User: A helix on the bacterial thiosulfate sulfurtransferase GlpE presents an arginine to this nanobody. What surrounds it?
Target: MRHLNPKEAYDFLQANPEAVFIDVRSEMEHMFVGHPRGSILIPWVDGPDWEINPHFVAHVRKAASVNRPIVLICRSGRRSADAGLVLENAGLSDIYNVAHGFEGDLDDTHHRNSHNGWRFDGLPWAQT
Starting binder: QVQLAETGGGLVQPGGARTLSCAASESVSSINVIGWYRQAPGKPRELVAEIYSVGWLYYGDSLKGRFTISRDNAANTVNLQMNNLAPEDTALYYCNAKRVAGVGLAHYWGQGTQVTVSS

Model: That arginine, R78, meets the binder's Y37, L47, E50 and Y58, with target D82, L85 and V86 nearby. Numbering is sequential along each chain, not an antibody scheme. All structures and binding effects here are computed, not measured.

User: Assume the binder takes Y58W in CDR2 and V100W in CDR3. Y58 hydrogen-bonds to target S76 and rests against R78; V100 touches L85, V86 and N89. Is binding predicted to drop?

Model: Yes, sharply. No reliable pose emerges; perhaps one or both tryptophans are too bulky.

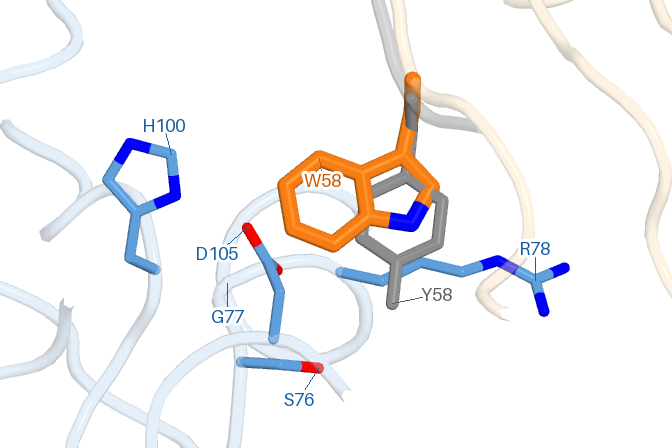
Y58W near target S76 and R78, with old side chains gray, new ones orange and target residues blue. In every panel, a dashed line is a polar contact in that particular model; the text counts only contacts that most of the models share.

User: Y52 touches target A81 and L85 and hydrogen-bonds to D82; L105 lies against D82 and V86. True or false: Y52F with L105W weakens predicted binding.

Model: True, greatly. The model cannot place this candidate confidently. The missing hydroxyl or added bulk could be responsible.

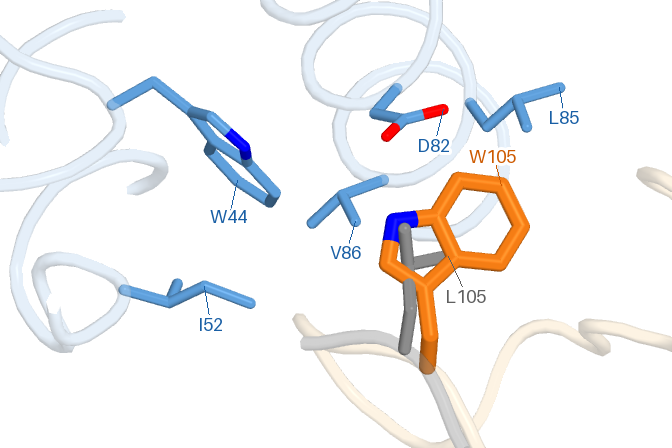
L105W, laid onto the earlier pose, near target W44, D82 and V86.

User: Does Y52R with V54D compromise predicted recognition? Y52 has those same partners, and V54 grazes target M1 and H3.

Model: No, it improves, and this becomes the running best. R52 forms a salt bridge with target D82, though near the like-charged R78, and D54 hydrogen-bonds to H3. Either new bond may help.

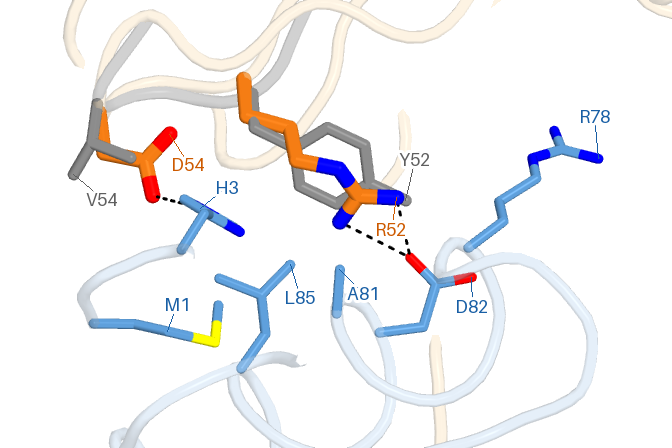
Y52R and V54D near target H3, R78 and D82.

User: R52E replaces that bridging arginine, and G102L a glycine brushing target V86. Is this candidate predicted to bind worse than the running best?

Model: Yes, far worse. The pose shifts, E52 bonds to target M1 and H3, and L102 finds no steady partner. Repulsion from target D82 plausibly displaces the glutamate.

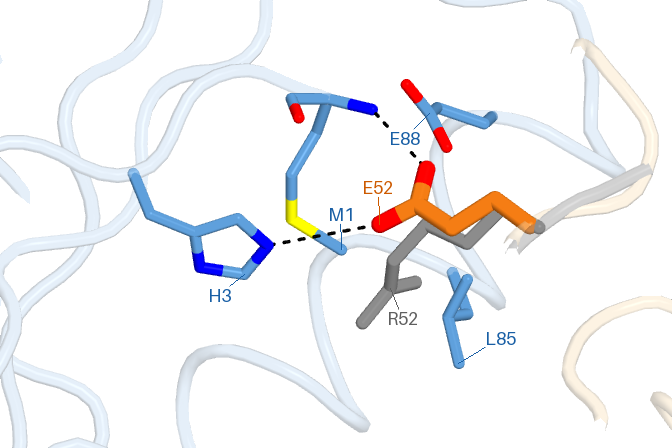
R52E near target M1, H3 and E88, with the old binder laid onto the new pose.

User: N32 in CDR1 rests on target L85, and R52 pairs with D82. Classify N32K with R52K by predicted affinity: enhancing, reducing or neutral.

Model: Strongly reducing. K52 keeps the salt bridge, while K32 only skims L85. These contacts hardly explain so large a loss.

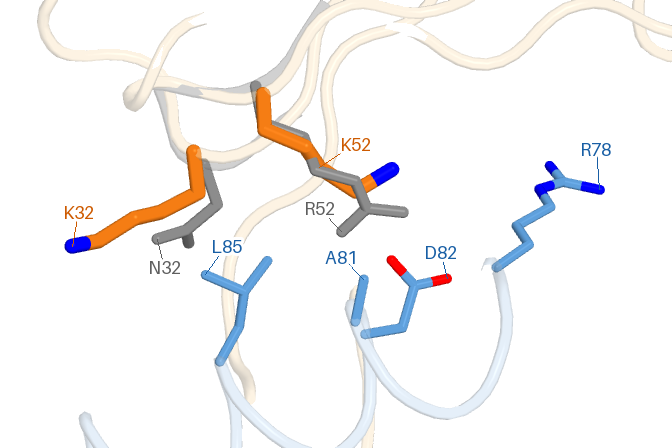
R52K and N32K near target D82 and L85.

User: W56 covers target H3, G77, A81 and A99; Y58 meets S76 and R78. With W56N and Y58I, is binding predicted to drop?

Model: Yes. N56 keeps only target H3, and I58 only R78. Smaller side chains probably leave this surface underfilled.

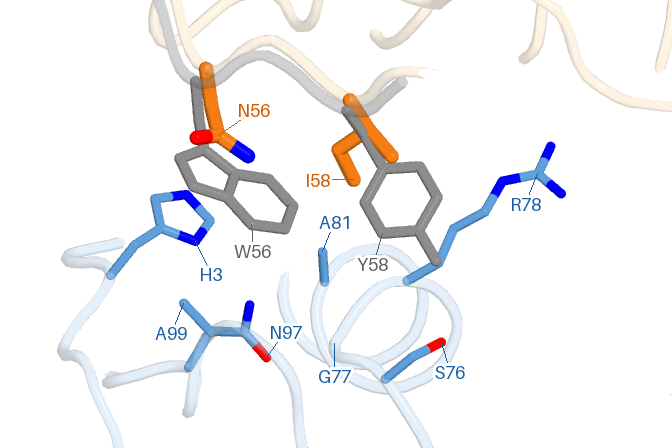
W56N and Y58I near target H3, S76, R78 and A81.

User: Neither S53 nor L57 in CDR2 steadily touches the target. True or false: S53N with L57I weakens predicted binding.

Model: False, it strengthens, and both swaps join the running best. Binder N53 grazes target L85, I57 has no steady contact, and Y58 now also leans on S76. The contacts leave the gain largely unexplained.

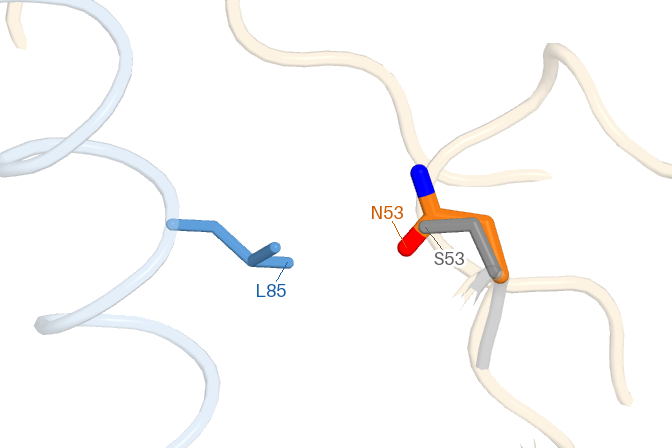
S53N near target L85.

User: Does N32I with Y58D compromise predicted recognition? N32 touches target L85, and Y58 touches S76 and R78.

Model: Yes, severely. I32 keeps L85, but D58 loses S76. Target R78 gives up its bonds to binder Y37 and E50 and pairs with D61, suggesting the added acid disrupts that network.

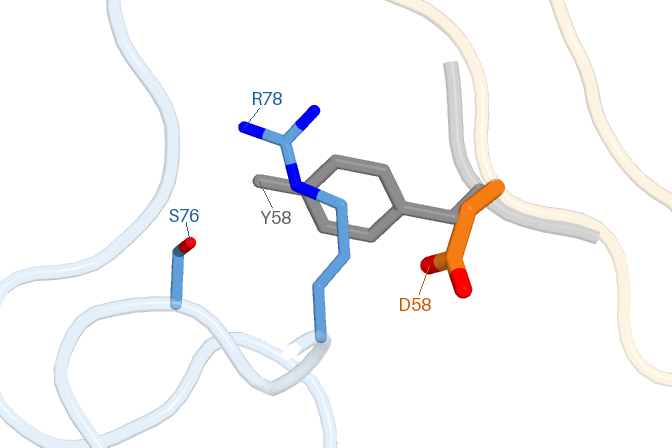
Y58D near target S76 and R78.

User: Binder V33 brushes target D82 and L85, and binder N53 brushes L85. Is V33P with N53G predicted to be worse?

Model: Yes, worse. P33 still grazes L85, G53 has no steady contact, and binder N32 and W56 lose target L85 and A81 respectively. Altered loop shape may be why.

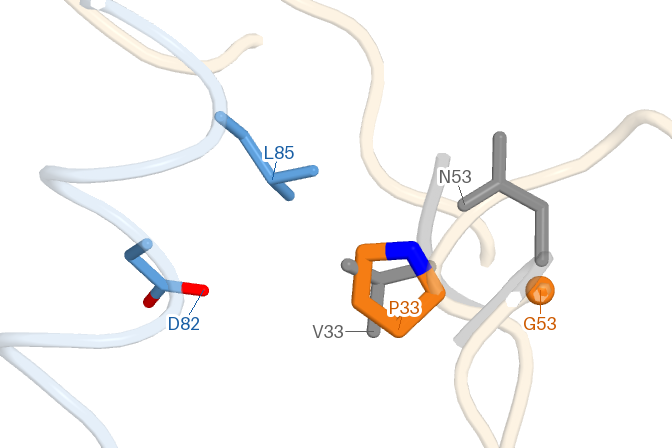
V33P and N53G near target D82 and L85.

User: E50 forms a salt bridge with target R78; L105 touches W44, D82 and V86. How does the prediction classify E50D with L105D?

Model: Strongly affinity-reducing. D50 keeps the bridge, but D105 merely skims target I52. An acid probably suits neither the greasy patch nor neighboring D82.

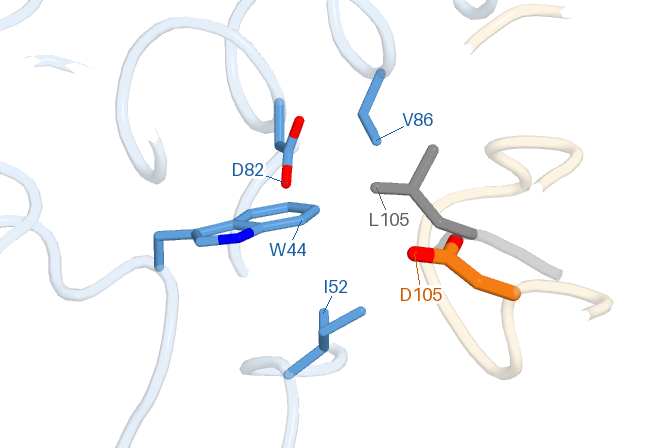
L105D near target W44, I52, D82 and V86.

User: Suppose D54P and G102Q go in. D54 bonds to target H3, and G102 grazes V86 and N89. Is binding predicted to drop?

Model: Yes, steeply. Neither new residue holds a contact. Proline cannot make that hydrogen bond, and losing glycine may strain CDR3.

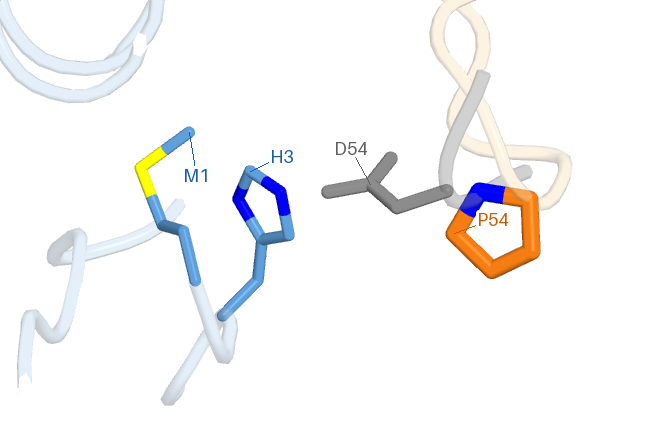
D54P near target M1 and H3.

User: E50 pairs with target R78, while G104 brushes W44, I52 and V86. True or false: E50L with G104A weakens predicted binding.

Model: True, by a lot, with no dependable pose. Leucine cannot balance R78's charge, and alanine may crowd the loop.

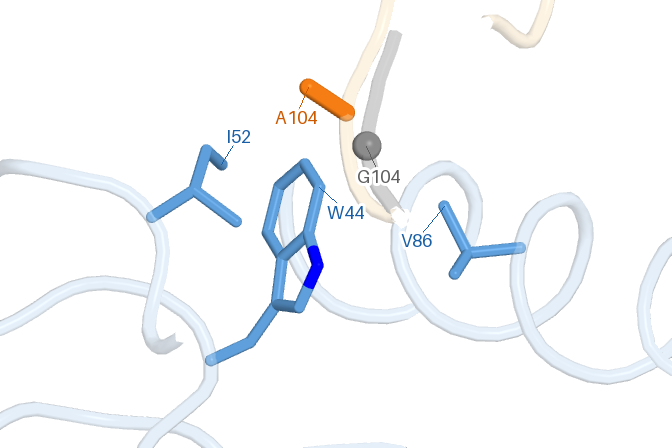
G104A near target W44, I52 and V86.

User: Does Y58Q with G102I compromise predicted recognition? Y58 contacts target S76 and R78; G102 skims V86 and N89.

Model: Yes. Q58 keeps only R78, and I102 has no steady partner. Losing either the ring or glycine's flexibility could account for it.

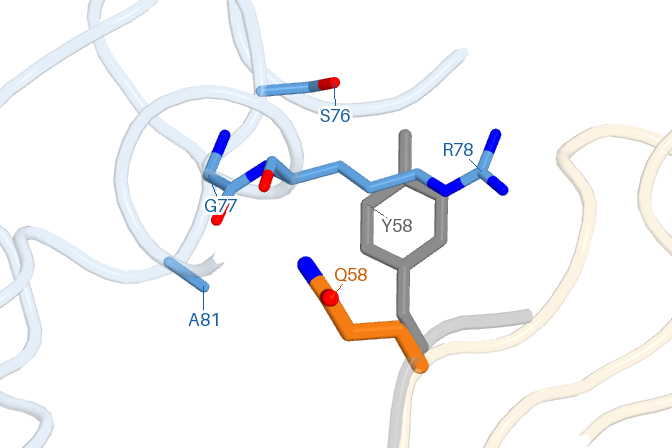
Y58Q near target S76 and R78.

User: R52 bridges to target D82, and V103 touches target P54. Is R52Y with V103Y predicted to be worse than the running best?

Model: No, it's better, and both swaps carry forward. Y52 regains target L85 and hydrogen-bonds to D82, while Y103 spans target I52 and P54. Broader packing or less repulsion from R78 may contribute.

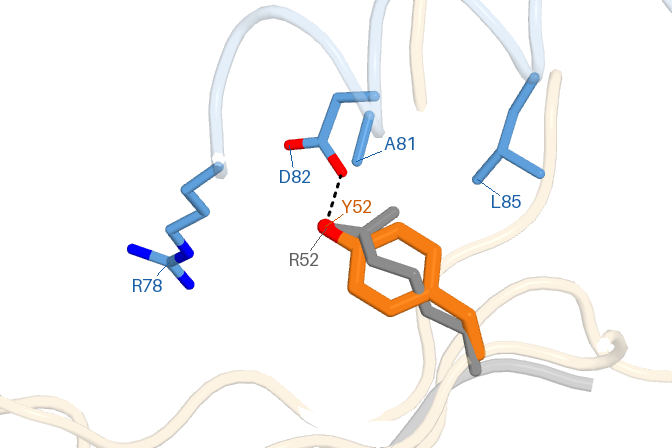
R52Y near target R78, A81, D82 and L85.

User: K98 forms a salt bridge with target D82, and Y103 covers target I52 and P54. Classify the predicted effect of K98P with Y103N.

Model: Affinity-reducing. P98 only grazes target L85, N103 keeps just target P54, and binder Y52 loses its bond to D82. Leaving that acid without those partners is probably costly.

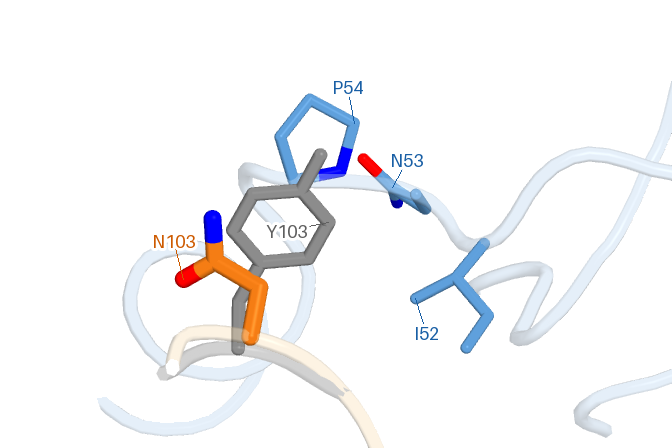
Y103N near target I52 and P54.

User: Take N32D and Y58F, where N32 touches target L85 and Y58 meets S76 and R78. Is binding predicted to drop?

Model: No, it stays about level, so the running best stands. D32 skims L85, and F58 stays against R78 without the S76 bond. The ring seems to matter more than its hydroxyl.

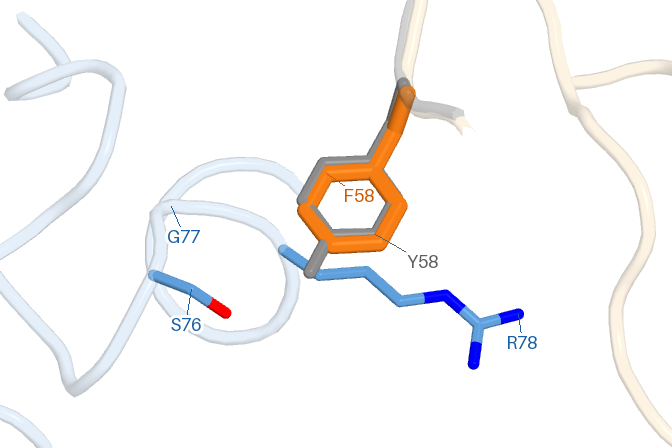
Y58F near target S76 and R78.

User: S29 in CDR1 has no steady contact; W56 covers target H3, G77, A81 and A99. True or false: S29F with W56Y weakens predicted binding.

Model: False; it barely shifts, and neither swap is kept. F29 finds no partner. Y56 loses target A99 but hydrogen-bonds to G77's backbone, perhaps an even trade.

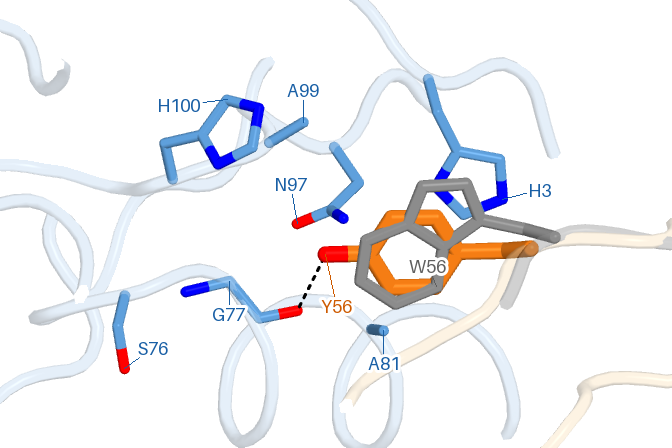
W56Y near target H3, G77, A81 and A99.

User: Which design comes out best overall?

Model: The one carrying S53N, V54D, L57I and V103Y, with Y52 restored. It is predicted to bind far better than the start, with a confidently modelled interface.
Final binder: QVQLAETGGGLVQPGGARTLSCAASESVSSINVIGWYRQAPGKPRELVAEIYNDGWIYYGDSLKGRFTISRDNAANTVNLQMNNLAPEDTALYYCNAKRVAGYGLAHYWGQGTQVTVSS

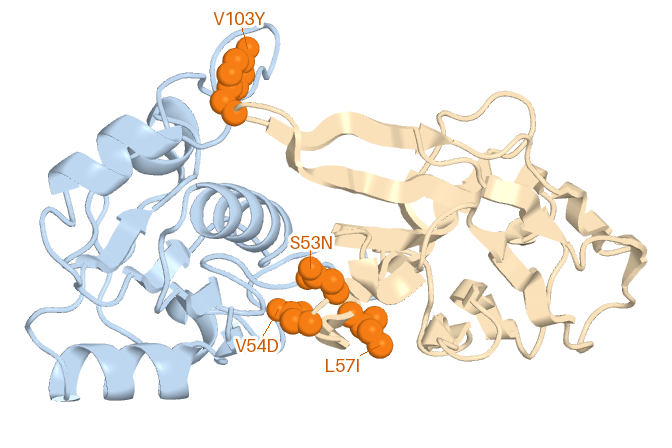
The final complex, target pale blue and binder pale orange, with side chains that differ from the start as orange spheres.

User: What does this target want from a binder?

Model: Every candidate pairs two swaps, so individual preferences are inferred. The predictions favor surrounding target R78 with binder E50, Y37 and a tyrosine or phenylalanine at 58, and meeting target D82 with binder K98 and a hydrogen-bond donor such as Y52. They favor binder D54 beside target H3, an aromatic at binder 56 over G77 and A81, and binder Y103 against target I52 and P54. Modest hydrophobic side chains suit binder 100 and 105, along the target helix.

The predictions disfavor acids at binder 52, 58 and 105, tryptophan at 58, 100 or 105, proline at 33, 54 or 98, and replacing binder E50, G102 or G104.